Interviewer: The target is a ferredoxin from Alphaproteobacteria: MTRLVFIEPSGNRCEIDAADGESVMQAATAKGIAGIDAECGGSCMCATCHCLVVDAVNPLPDMQSAEADTLEFTAHQMHDNSRLTCQLTVTPTMDGTVFQVIGR

The starting binder is a nanobody, numbered sequentially along its chain: QVQLVQSGGGLVQAGGSLRLSCAASVRTVSKWLNGWYRQAPGKQRELVADIFPDGGIIYADSGKGRFTISRDNAKNTVYLQMNRLKPEDTAVYYCHADPVSKDGDGAWGQGTQVTVSS

Designer: All structures and effects here are predictions, and real binding may differ.

Interviewer: What do the binder replacements L33V, Y59F, S101G and K102T do?

Designer: L33 grazes the target, and the backbones of Y59 and S101 hydrogen-bond to target Q77 and R13, respectively. K102 forms a salt bridge with target D95 and rests on G96. Predicted binding is weaker, with no reliable pose. Threonine cannot keep the salt bridge, but any of the replacements could be responsible.

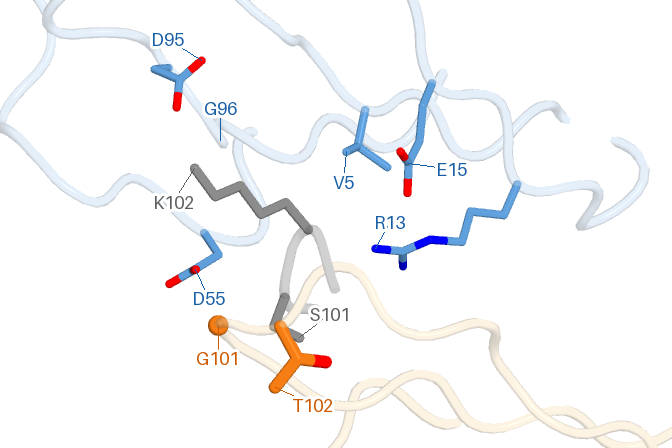
K102T and S101G are overlaid on the earlier pose near target R13, D95 and G96, with old side chains gray, new ones orange and target residues blue. Throughout, dashed lines are the polar contacts of just the one model drawn; the text follows the consensus of the predictions, so the two can differ.

Interviewer: How about I57L, V100R and K102E?

Designer: I57 brushes target H79, V100 lies against target V54 and D55, and K102 pairs with target D95. This design also weakens predicted binding, and its placement is uncertain. Glutamate might repel target D95, or arginine might crowd the valine's site.

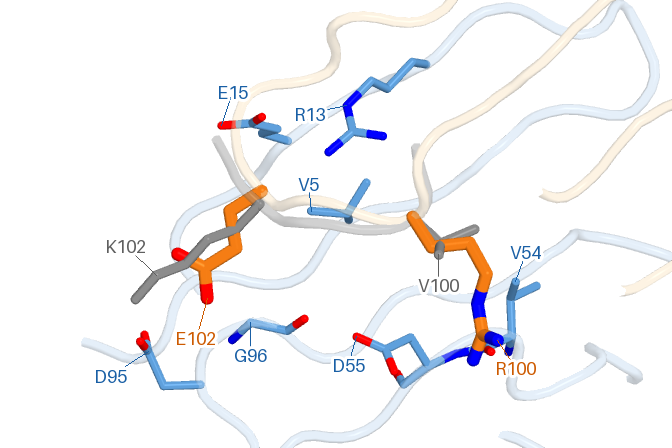
K102E and V100R are laid onto the earlier pose beside target V54, D55 and D95.

Interviewer: And F52Y, I57L and D103S?

Designer: F52, in CDR2, sits against target L52, while I57 and D103 skim target H79 and R13. Predicted binding is essentially unchanged, so the parent sequence stays. Y52 keeps its contact, reaches target V54 and hydrogen-bonds to target Q100. However, binder K102 now approaches the similarly charged target R3, perhaps offsetting that gain.

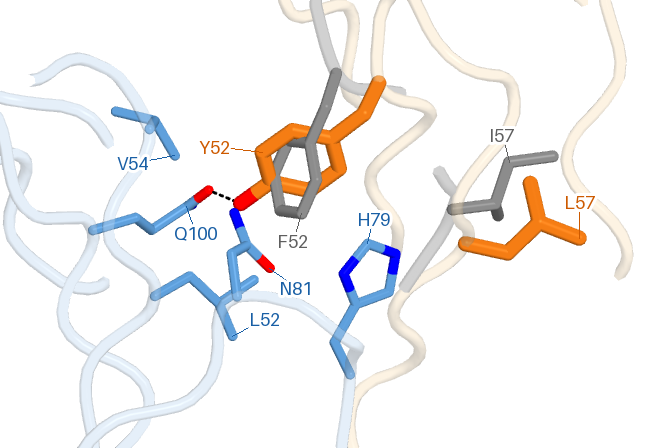
F52Y and I57L appear with target L52, V54, H79 and Q100.

Interviewer: What happens with W32A, I58L, S101G and D103S?

Designer: W32 has no lasting contact, I58 touches target L52, S101 bonds through its backbone to target R13, and D103 grazes that arginine. Predicted binding is stronger, making this the parent sequence. L58 additionally reaches target H79 and I102. In CDR3, the backbones of V100 and K102 now bond to target R13, while K102 leaves target D95 and G96. Better packing or a rearranged loop could explain the gain.

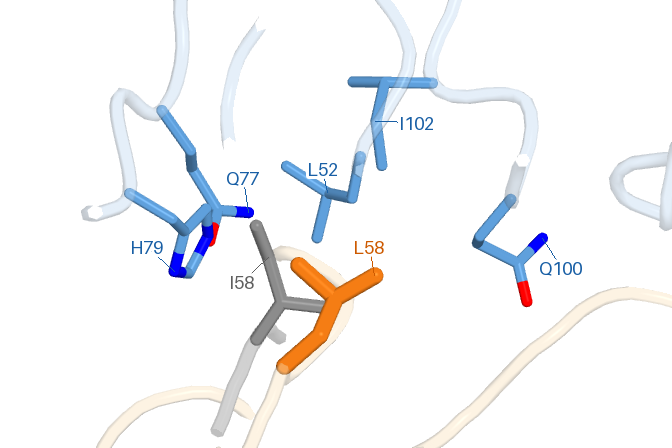
I58L is shown among target L52, H79 and I102.

Interviewer: What about I57L, Y59M, D98P and G104R?

Designer: I57 skims target H79, and Y59's backbone bonds to target Q77. D98 forms a salt bridge with target R13, while G104 lightly touches target R13 and E15. Predicted binding is much weaker, and no dependable pose emerges. Proline may distort CDR3, and the new arginine may repel target R13.

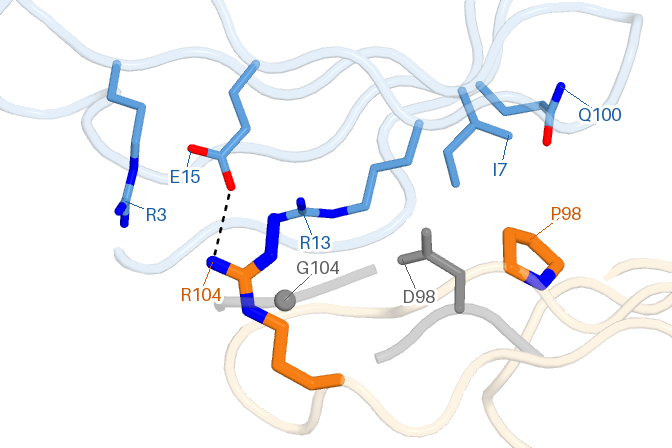
D98P and G104R are drawn with target I7, R13 and E15.

Interviewer: What does F52Q do alone?

Designer: The phenylalanine rests on target L52. With glutamine, predicted binding is stronger, and the replacement is carried forward. Binder Q52 and D50 both gain hydrogen bonds to target Q100, although binder L58 leaves target L52. This spot seems to suit a smaller polar side chain: tyrosine also bonds to target Q100, but its design brings no net gain.

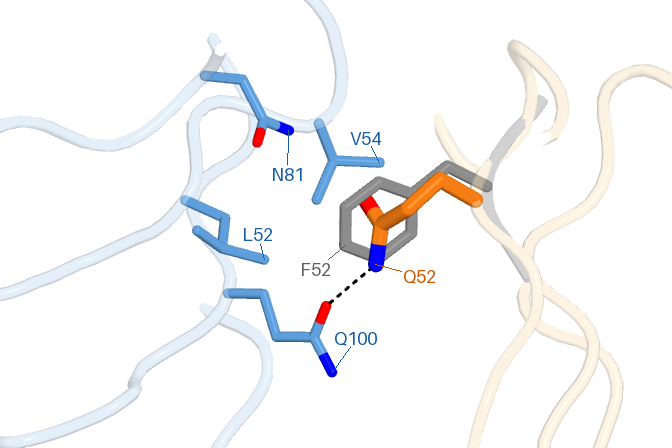
F52Q is shown beside target L52, N81 and Q100.

Interviewer: How do P53T, L58M, V100L and G104A fare?

Designer: P53 lies on target V54, and L58 on target H79 and I102. V100 contacts target V54 and D55 and bonds through its backbone to target R13, which G104 grazes. The design has far weaker predicted binding and cannot be placed reliably. These modest replacements may together disturb a close fit in both loops.

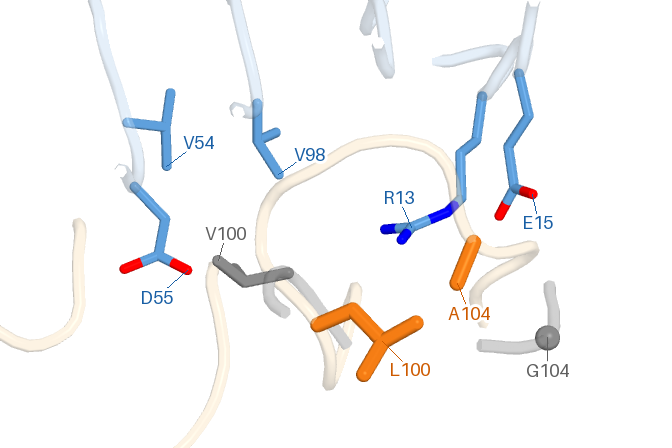
V100L and G104A are overlaid on the earlier pose near target R13, V54 and D55.

Interviewer: And G106D by itself?

Designer: This CDR3 glycine has no consistent target contact. Predicted binding stays about level, so the parent sequence is retained. D106 only brushes target G11 and R13, and a backbone bond to that arginine passes from binder K102 to G101. The new acid apparently sits too far out to form a salt bridge.

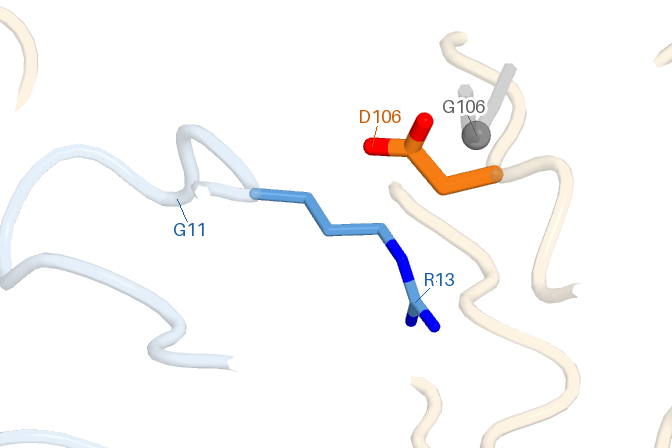
G106D appears with target G11 and R13.

Interviewer: What comes of L33I, V100S, G101L and G104R?

Designer: V100 contacts target V54, D55 and R13. The others touch lightly: L33 at target I7 and Q100, G101 at target D55, and G104 at target R13. Predicted binding becomes much weaker, leaving the pose unresolved. Serine offers less packing surface, and losing the glycines may restrict how CDR3 bends.

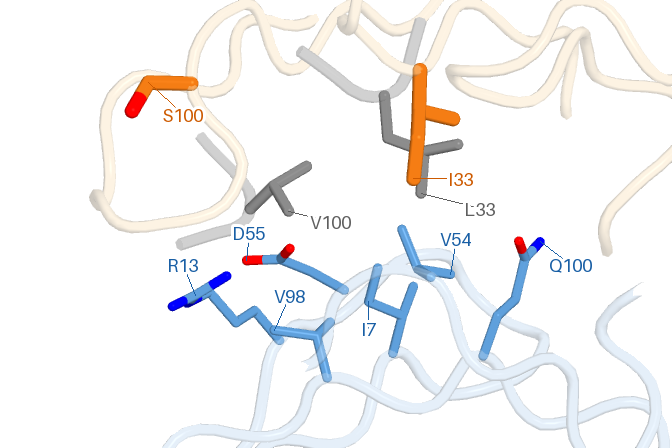
L33I and V100S are drawn near target I7, V54, D55 and Q100.

Interviewer: What about S30D, G56D, I57T and D98V?

Designer: S30 and G56 lack steady contacts, and I57 skims target H79. D98 touches target I7 and pairs with target R13. Here predicted binding is weaker. D56 hydrogen-bonds to target H79, V98 stays on target I7, and binder D105 takes over the salt bridge. But binder Q52 loses its bond to target Q100, and P53 and V100 slip off target V54, which may outweigh the gains.

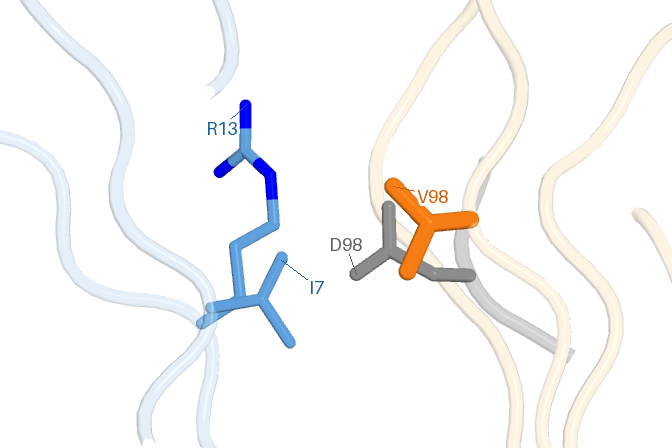
D98V is shown with target I7 and R13.

Interviewer: How does the design with P99L and V100R behave?

Designer: P99 grazes target R13, while V100 bonds to it through the backbone and rests on target V54 and D55. Far weaker binding is predicted, without a trustworthy pose. Both designs containing V100R lose ground, suggesting that arginine fits poorly despite the nearby acid, though neither isolates it.

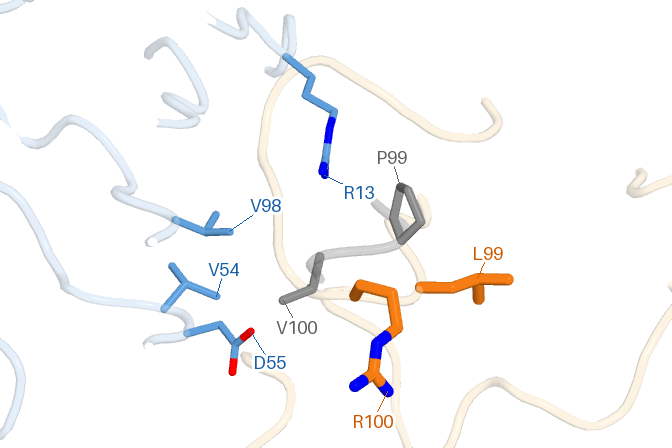
V100R and P99L are laid onto the earlier pose near target R13, V54 and D55.

Interviewer: And D98V with K102Q?

Designer: D98 touches target I7 and forms the salt bridge to target R13, which K102's backbone also bonds to. Predicted binding is stronger, and this becomes the parent sequence. V98 stays against target I7, while Q102 has no lasting contact. Binder Q52 gains packing with target L52 and G101 a backbone bond to target D55, though V100 leaves target V54 and D54 nears the acidic target D80. Valine plausibly suits the nonpolar contact while binder D105 supplies the salt bridge. Since D98V also occurs in a weaker design, any benefit seems to depend on context.

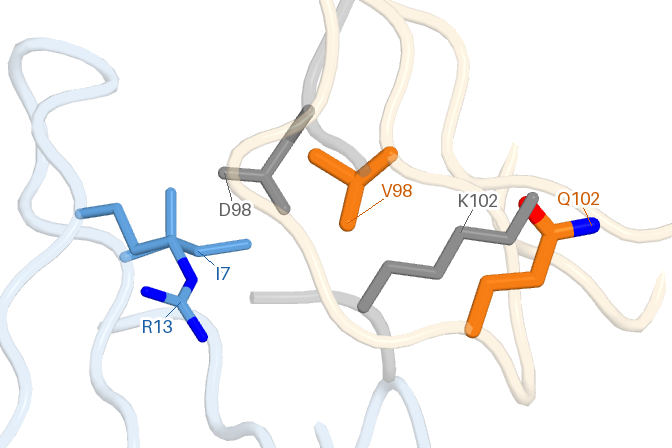
D98V and K102Q appear with target I7 and R13.

Interviewer: What does D105Y do alone?

Designer: D105, in CDR3, pairs with target R13. Tyrosine makes predicted binding much weaker, and the binder has no settled placement. This replacement alone is responsible, most likely because a bulky neutral ring cannot balance the arginine's charge.

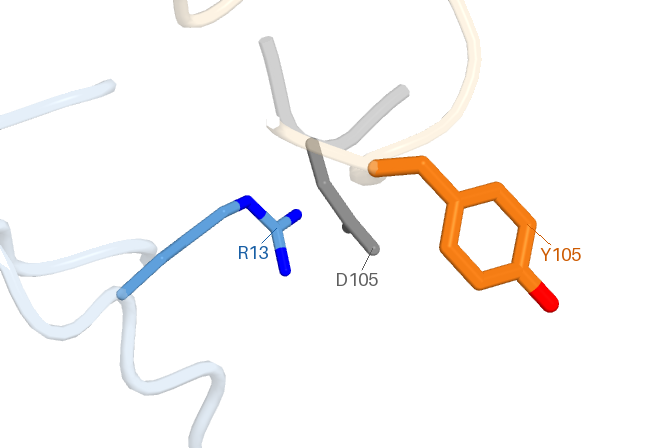
D105Y is drawn with target R13.

Interviewer: How about Q52K, Y59R, V100L and D105E?

Designer: Q52 touches target L52 and hydrogen-bonds to target N81 and Q100. Y59's backbone bonds to target Q77, V100 lies on target D55, and D105 pairs with target R13. Predicted binding is far weaker. The binder shifts to a different pose, where R59 forms a salt bridge with target D55 and contacts target V5, G96 and V98. K52 and E105 have no steady partners, and L100 merely brushes target V54. The new contacts apparently cannot make up for the lost network.

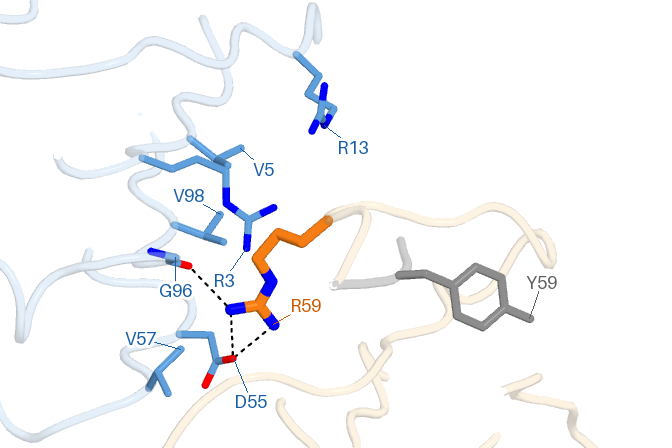
Y59R is shown near target V5, D55, G96 and V98, with the old binder laid onto the new pose.

Interviewer: What happens with L33I, P53G and D54E?

Designer: L33, in CDR1, and P53, in CDR2, both rest on target V54, while D54 sits near the like-charged target D80. The result is much weaker predicted binding and no reliable pose. Glycine removes proline's packing surface and rigidity, and isoleucine branches closer to the backbone than leucine, so either could disturb this patch.

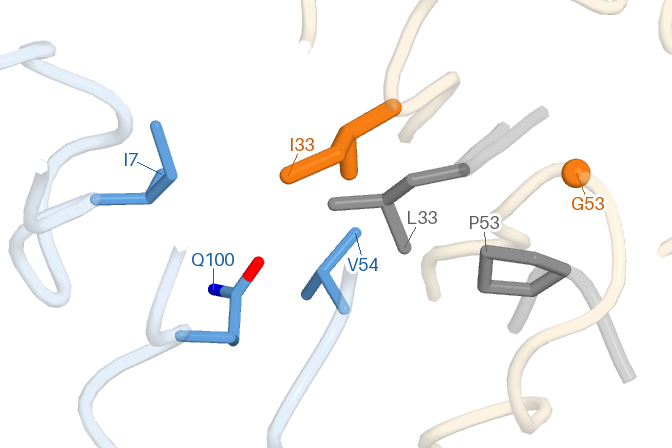
L33I and P53G appear with target I7, V54 and Q100.

Interviewer: And L33I with Y59T and G101E?

Designer: L33 contacts target V54, and the backbones of Y59 and G101 bond to target Q77 and D55. Predicted binding again turns far weaker, with the placement in doubt. Glutamate could repel target D55 or strain the loop, though the other replacements may contribute.

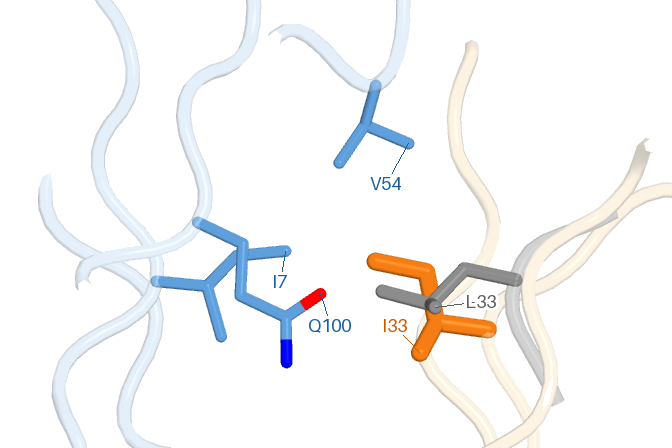
L33I is drawn beside target I7, V54 and Q100.

Interviewer: What about L33I with D50A and G101S?

Designer: L33 lies on target V54, D50 hydrogen-bonds to target Q100, and G101's backbone bonds to target D55. Much weaker binding is predicted, and no clear pose forms. Alanine cannot keep the side-chain hydrogen bond. L33I is also suspect, since every design containing it does badly, but it never appears alone.

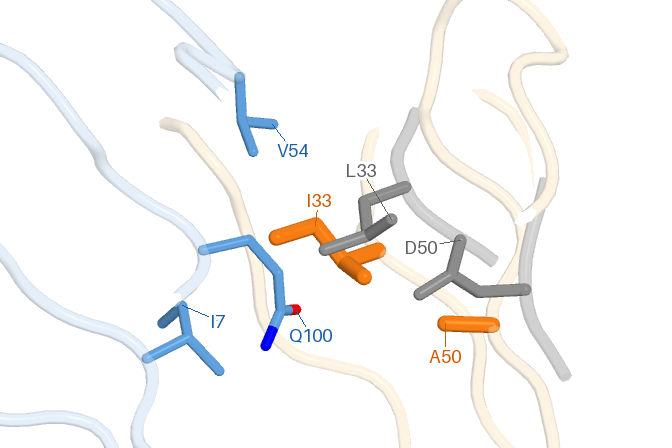
L33I and D50A are shown with target I7, V54 and Q100.

Interviewer: How do G56E, P99L and D105E fare?

Designer: G56 and P99 have no consistent contacts, while D105 pairs with target R13. Predicted binding is stronger, so all three are kept. E56 lies against target H79 and D80 and hydrogen-bonds to the latter's backbone, despite their like charges. E105 keeps the salt bridge and adds packing against target R13, which also gains a bond to the backbone of binder S103. L99 has no steady contact. Glutamate's reach may help at both sites, though the contributions cannot be separated.

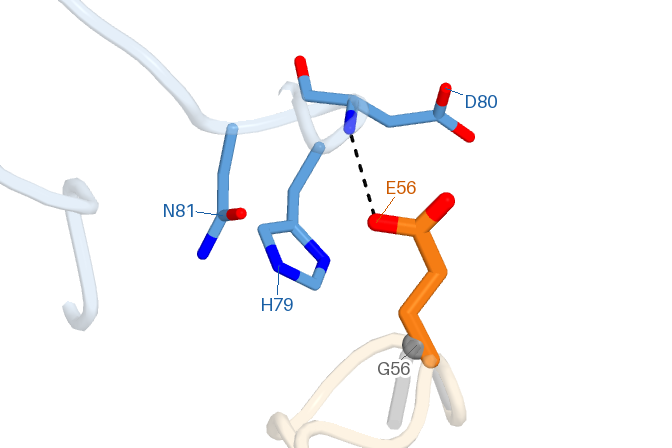
G56E appears beside target H79, D80 and N81.

Interviewer: Which design is best overall?

Designer: That one, with far stronger predicted binding than the start. It carries W32A, F52Q, G56E, I58L, D98V, P99L, S101G, K102Q, D103S and D105E.

Its sequence is: QVQLVQSGGGLVQAGGSLRLSCAASVRTVSKALNGWYRQAPGKQRELVADIQPDGEILYADSGKGRFTISRDNAKNTVYLQMNRLKPEDTAVYYCHAVLVGQSGEGAWGQGTQVTVSS

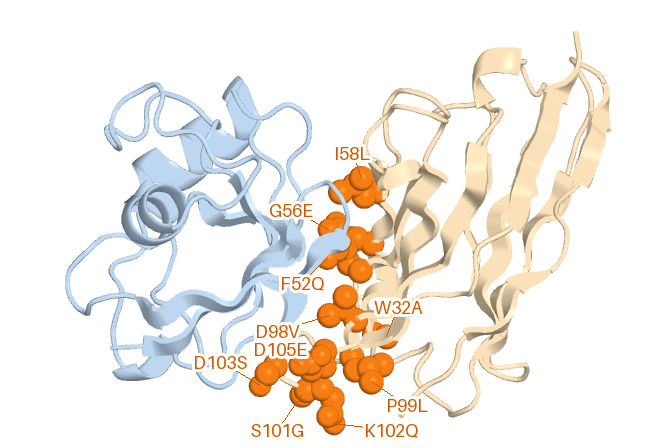
The whole final complex shows the target in pale blue and the binder in pale orange, with side chains that differ from the start as orange spheres.

Interviewer: What does this target want from a binder?

Designer: Most clearly, the predictions favor glutamine at binder position 52, bonding to target N81 and Q100, and an acid at 105 facing target R13. Single replacements support both. Binder D50 reinforces the first site, and the backbone of S103 the second.

They also favor nonpolar packing, with binder L33 and P53 on target V54, L58 on target H79, and a compact V100 on target D55, which G101's backbone also bonds to. Binder E56 extends the interface to target H79 and D80. The framework contributes too, though it is never varied: Y37 and W108 lie on target G11, R45 bonds to target S10 and N12, and D61 to target H76.

The predictions argue against exchanging the acid at binder position 105 for an aromatic ring. More tentatively, because these replacements come in groups, they disfavor positive charges at 52, 100 or 104, isoleucine or valine at 33, large side chains at 101, and giving up D50, P53 or Y59.